# Mutating an antibody against a DUF167 protein

The target was a DUF167 domain-containing protein from Chloroflexota: MSEPRLHNGKKGAALTVRVVPGSEKDGIVAVLKDGTLKVGVQAQGEAVNNALLAFLAELFEVPVTKFEIVAGASGVDKLISVLDVDVQTVQEKVFARLQ

The starting binder was an antibody Fv, numbered sequentially along each chain: VH: EVQLQQSGAELVKPGASVKLSCTASGFSDEIFATHWVKQRPEQGLEWIGRIIPDYSDVKYDPKFQGKATITADTSSNTAYLQLSSLTSEDTAVYYCARLYYEAYWGQGTTLTVSS VL: DIVLTQSQKFMSTSVGDRVSVTCKASQNVRDYLAWYQQKPGQSPKALIYSADSRASGVPDRFTGSGSGTDFTLTISNVQSEDLAEYFCQQNYSAPYTFGGGTKLEIK

The site spanned the target's strand residues A30 to L32, helix residues E58 and E92 to R97, and loop residues including K25, K33, E61, L98 and Q99. Every structure and outcome here was computed, and none was measured. Each trial mutated the working design, meaning the best so far, and was judged against it.

## Light-chain S53D and Y96R

We begin with light-chain S to D at position 53 and Y to R at 96. The predicted outcome was a large loss. S53 had hydrogen-bonded to target K25, while Y96 had bonded to target E92 and rested on A96. The new charges looked complementary, yet the variant could not be placed reliably.

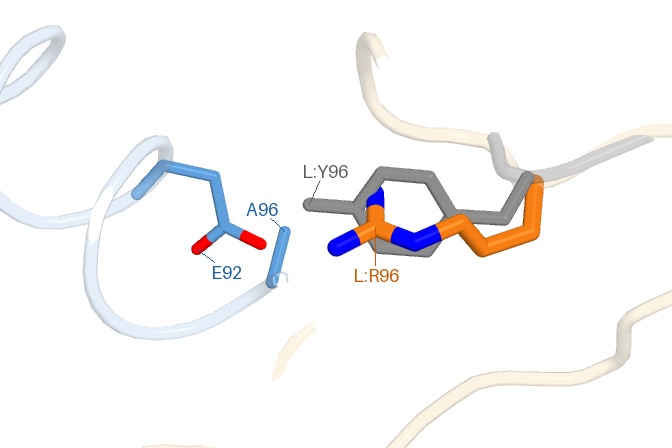
Light-chain Y96R, overlaid on the earlier pose near target E92 and A96, with the old side chain gray, the new orange and the target blue. Dashes in these pictures mark polar contacts in a single prediction; the description keeps to bonds found in a majority of the models.

## Heavy-chain Y55F and K59D

With heavy-chain Y to F at position 55 and K to D at 59, the modelled complex was far less stable. Y55 had lain against target F95, and K59 against E92. The new pose was uncertain, but aspartate beside that glutamate may have been repelled.

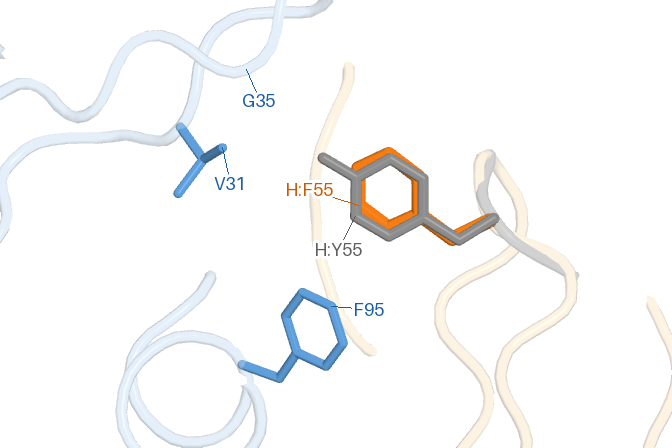
Heavy-chain Y55F, overlaid on the earlier pose, with target V31, G35 and F95.

## Heavy-chain R50Y and light-chain Y92N

Heavy-chain R to Y at position 50, with light-chain Y to N at 92, greatly weakened the predicted interaction. R50 had formed a salt bridge with target E92, and Y92 had hydrogen-bonded to target E61. No dependable pose emerged; tyrosine could not have supplied R50's charge.

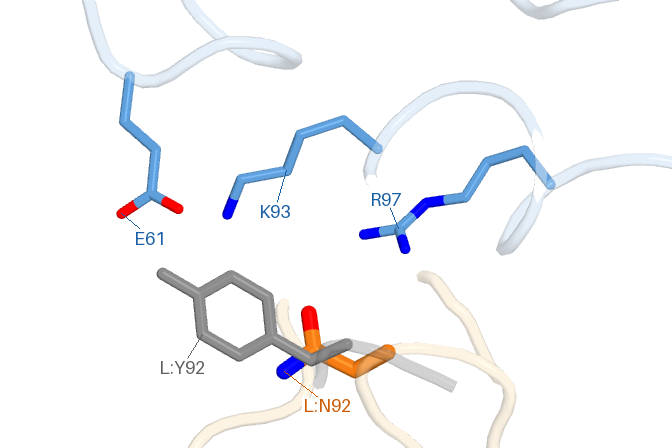
Light-chain Y92N with target E61, K93 and R97.

## Heavy-chain A33S and D57I

The variant with heavy-chain A to S at position 33 and D to I at 57 was expected to bind more weakly. Isoleucine settled against target F95, which aspartate had only grazed, while position 33 lost its faint touch there. Perhaps serine's hydroxyl suited those greasy surroundings poorly.

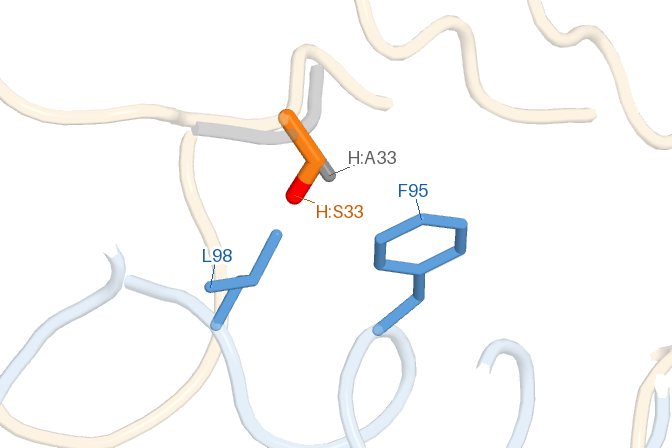
Heavy-chain A33S with target F95 and L98.

## Heavy-chain E30D and light-chain Y92R

Following heavy-chain E to D at position 30 and light-chain Y to R at 92, the modelled complex was more stable. D30 still rested on target A30, and R92 replaced a hydrogen bond to target E61 with a salt bridge. Charge pairing plausibly helped, although neither mutation was tested alone. Both entered the working design.

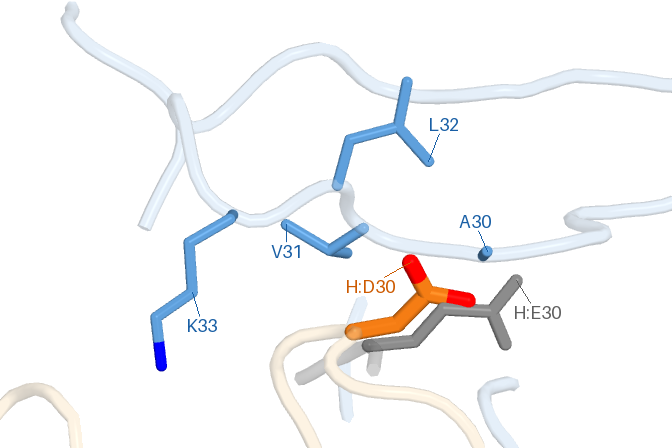
Heavy-chain E30D with target A30, V31, L32 and K33.

## Heavy-chain Y55R and Y100R

For heavy-chain Y to R at positions 55 and 100, the computed verdict was impairment. R55 still lay on target F95, but R100 merely brushed target R97, where tyrosine had packed and hydrogen-bonded. Like charges may have kept the arginines apart.

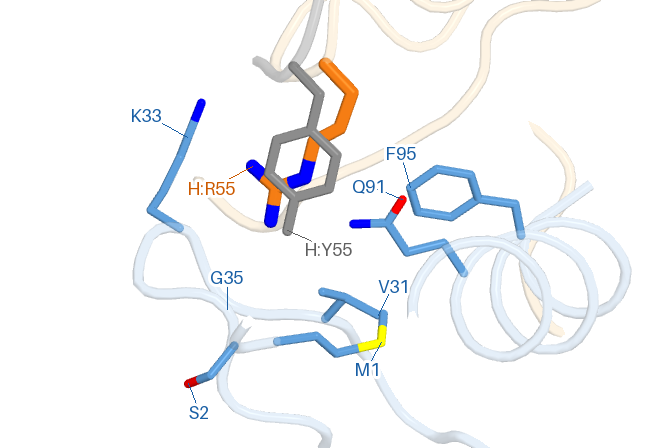
Heavy-chain Y55R with target residues including V31, K33 and F95.

## Heavy-chain I31A and I52W

Heavy-chain I to A at position 31 and I to W at 52 brought a large predicted loss. I31 had nestled against target V31, L32, K33 and F95, and I52 against F95. The variant's placement was unreliable. Alanine may have left a hollow, or tryptophan crowded the patch.

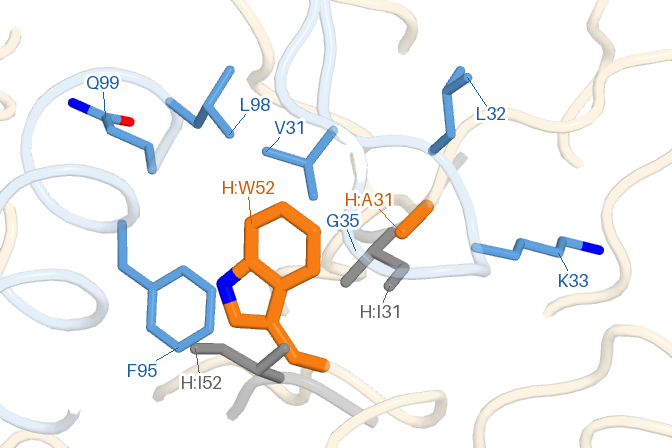
Heavy-chain I31A and I52W with target residues including V31, L32, F95 and L98.

## Light-chain R30G and Y49D

Given light-chain R to G at position 30 and Y to D at framework position 49, the modelled complex became much less stable. Glycine gave up arginine's salt bridges to target E58 and E61. D49 gained one with target K25, apparently too little compensation.

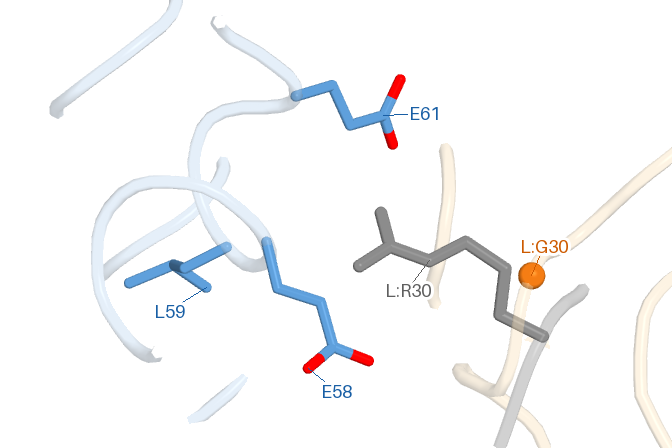
Light-chain R30G with target E58, L59 and E61.

## Heavy-chain D29F and D57Y

Heavy-chain D to F at position 29 and D to Y at 57 sharply weakened the predicted interaction. D29 had only skimmed target K33, and D57 had no lasting partner. With the new pose uncertain, the contacts offered no explanation.

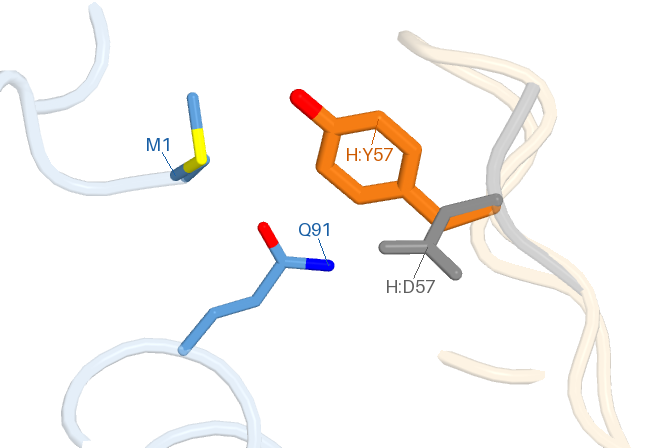
Heavy-chain D57Y, overlaid on the earlier pose, with target M1 and Q91.

## Light-chain S50D

The variant with light-chain S to D at position 50 was expected to bind more strongly. Serine had hydrogen-bonded to target R97; aspartate formed a salt bridge with target K25. This lone mutation earned the credit, probably by placing an acid near basic residues, and was carried forward.

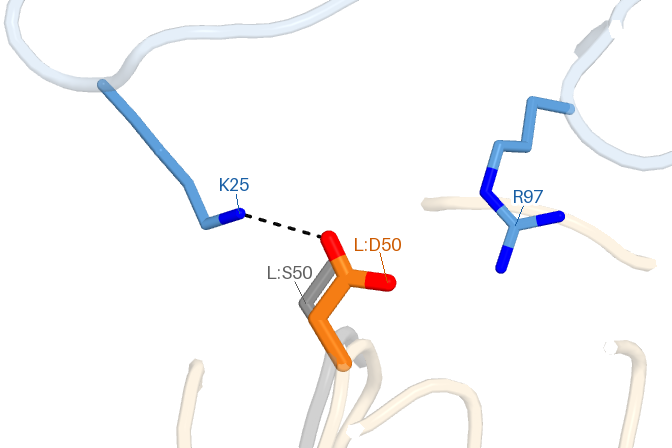
Light-chain S50D with target K25 and R97.

## Heavy-chain E102N and light-chain R92N

After heavy-chain E to N at position 102 and light-chain R to N at 92, predicted stability was about the same. N102 gained a backbone hydrogen bond to target Q99, while N92 surrendered the salt bridge to E61. These effects may have cancelled, and the working design stood.

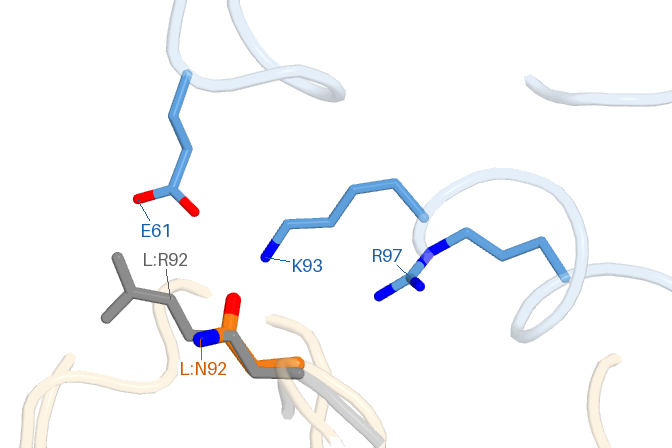
Light-chain R92N with target E61, K93 and R97.

## Heavy-chain D30Y and R50L

For heavy-chain D to Y at position 30 and R to L at 50, the computed verdict was severe impairment. D30 had contacted target A30, and R50 had paired with E92. Again, a variant lacking that arginine found no trustworthy pose, though Y30 could have shared the blame.

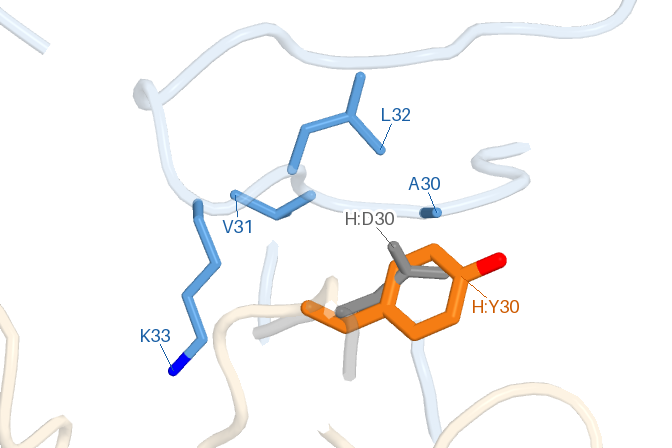
Heavy-chain D30Y with target A30, V31, L32 and K33.

## Light-chain Y49F and D50T

Light-chain Y to F at position 49 and D to T at 50 gave a predicted loss. Position 49 no longer leaned on target K25, and threonine offered that lysine a hydrogen bond in place of a salt bridge, presumably a poorer match.

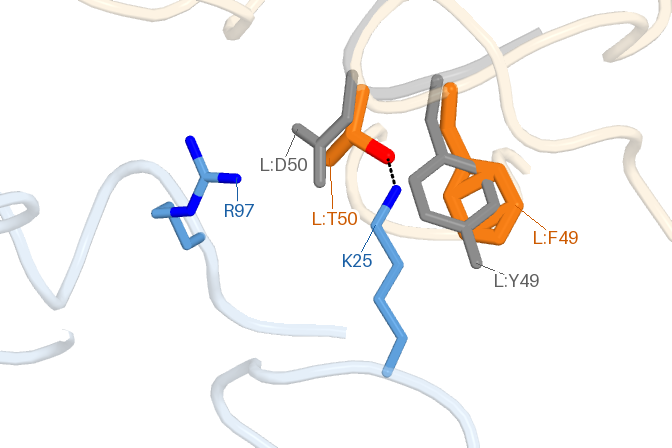
Light-chain D50T and Y49F with target K25 and R97.

## Heavy-chain D30E and light-chain N91Y

With heavy-chain D to E at position 30 and light-chain N to Y at 91, the modelled complex was far less stable. The restored glutamate still touched target A30. Y91 lay against target R97 but lost asparagine's hydrogen bonds to it, suggesting that bulk could not replace polar contacts there.

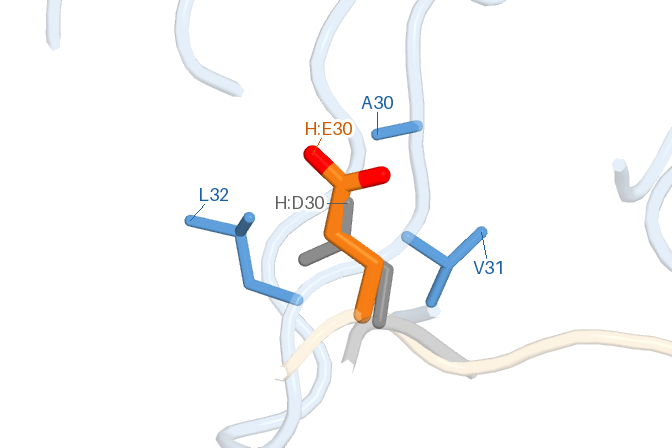
Heavy-chain D30E with target A30, V31 and L32.

## Heavy-chain D57S and E102P

Heavy-chain D to S at position 57 and E to P at 102 strengthened the predicted interaction. S57 only grazed the target. P102 packed against the target's terminal Q99, which glutamate had scarcely reached, and made a backbone hydrogen bond to it. Heavy-chain F27 and A33 engaged Q99 too. Proline may have shaped the loop favorably, and both mutations were kept.

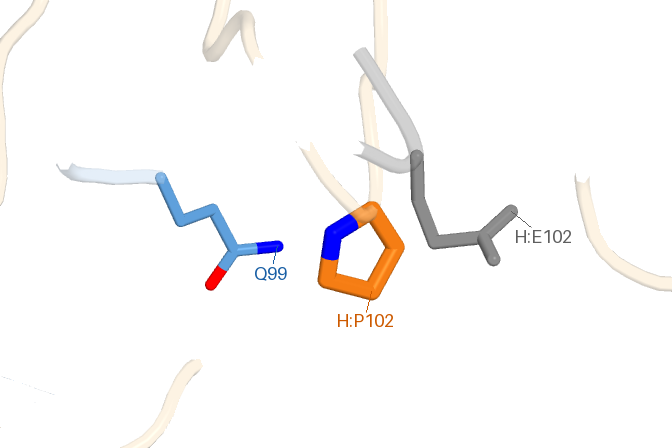
Heavy-chain E102P with target Q99.

## Light-chain D50S and Y96L

The variant with light-chain D to S at position 50 and Y to L at 96 was expected to bind far more weakly. By now D50 bridged both target K25 and R97, and serine lost those charge pairs. Leucine also let go of target A96. Both changes probably contributed.

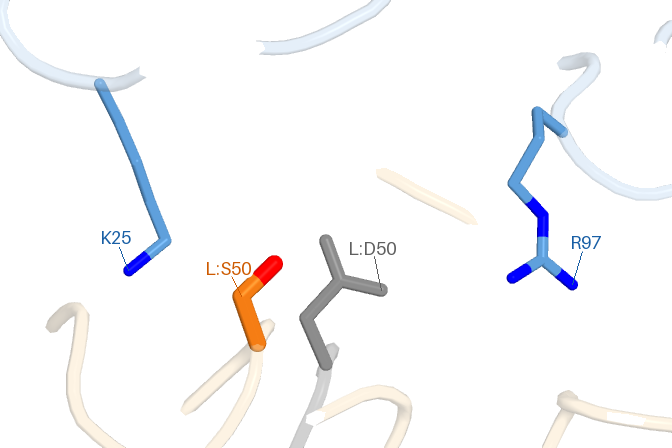
Light-chain D50S with target K25 and R97.

## Heavy-chain D30Y and light-chain Y96R

Following heavy-chain D to Y at position 30 and light-chain Y to R at 96, the modelled complex was much less stable. Y30 kept contact with target A30, but R96 scarcely reached target A96, and the hold on Q99 loosened. Arginine may have been a poor substitute for the ring.

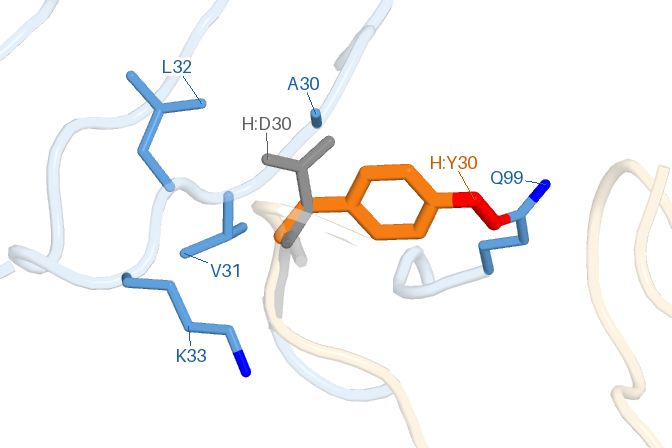
Heavy-chain D30Y with target A30, V31, L32, K33 and Q99.

## What this target wants

The best design carried heavy-chain D30, S57 and P102 with light-chain D50 and R92. It had a confidently modelled interface and far better predicted binding than the start: VH: EVQLQQSGAELVKPGASVKLSCTASGFSDDIFATHWVKQRPEQGLEWIGRIIPDYSSVKYDPKFQGKATITADTSSNTAYLQLSSLTSEDTAVYYCARLYYPAYWGQGTTLTVSS VL: DIVLTQSQKFMSTSVGDRVSVTCKASQNVRDYLAWYQQKPGQSPKALIYDADSRASGVPDRFTGSGSGTDFTLTISNVQSEDLAEYFCQQNRSAPYTFGGGTKLEIK

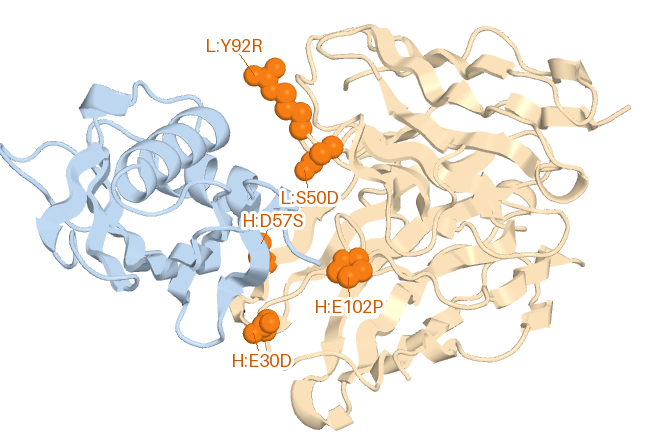
The final complex, with the target pale blue, the binder pale orange and the changed side chains as orange spheres.

The predictions favored matched charges: light-chain D50 facing target K25 and R97, light-chain R30 and R92 facing E58 and E61, and heavy-chain R50 facing E92. Only D50 was tested alone, and R92 could be exchanged without net loss when heavy-chain N102 accompanied it.

They also favored snug packing, with heavy-chain I31 on target V31, heavy-chain I52 and Y55 on F95, heavy-chain Y100 on R97, and light-chain Y96 on A96. At target Q99, they favored backbone hydrogen bonding, with proline at heavy-chain 102.

They disfavored variants that removed heavy-chain R50 or light-chain R30, D50 or Y96, placed like charges together, or put large rings at heavy-chain 30 or 52 or light-chain 91. Because those mutations came in pairs, each individual warning remains an inference.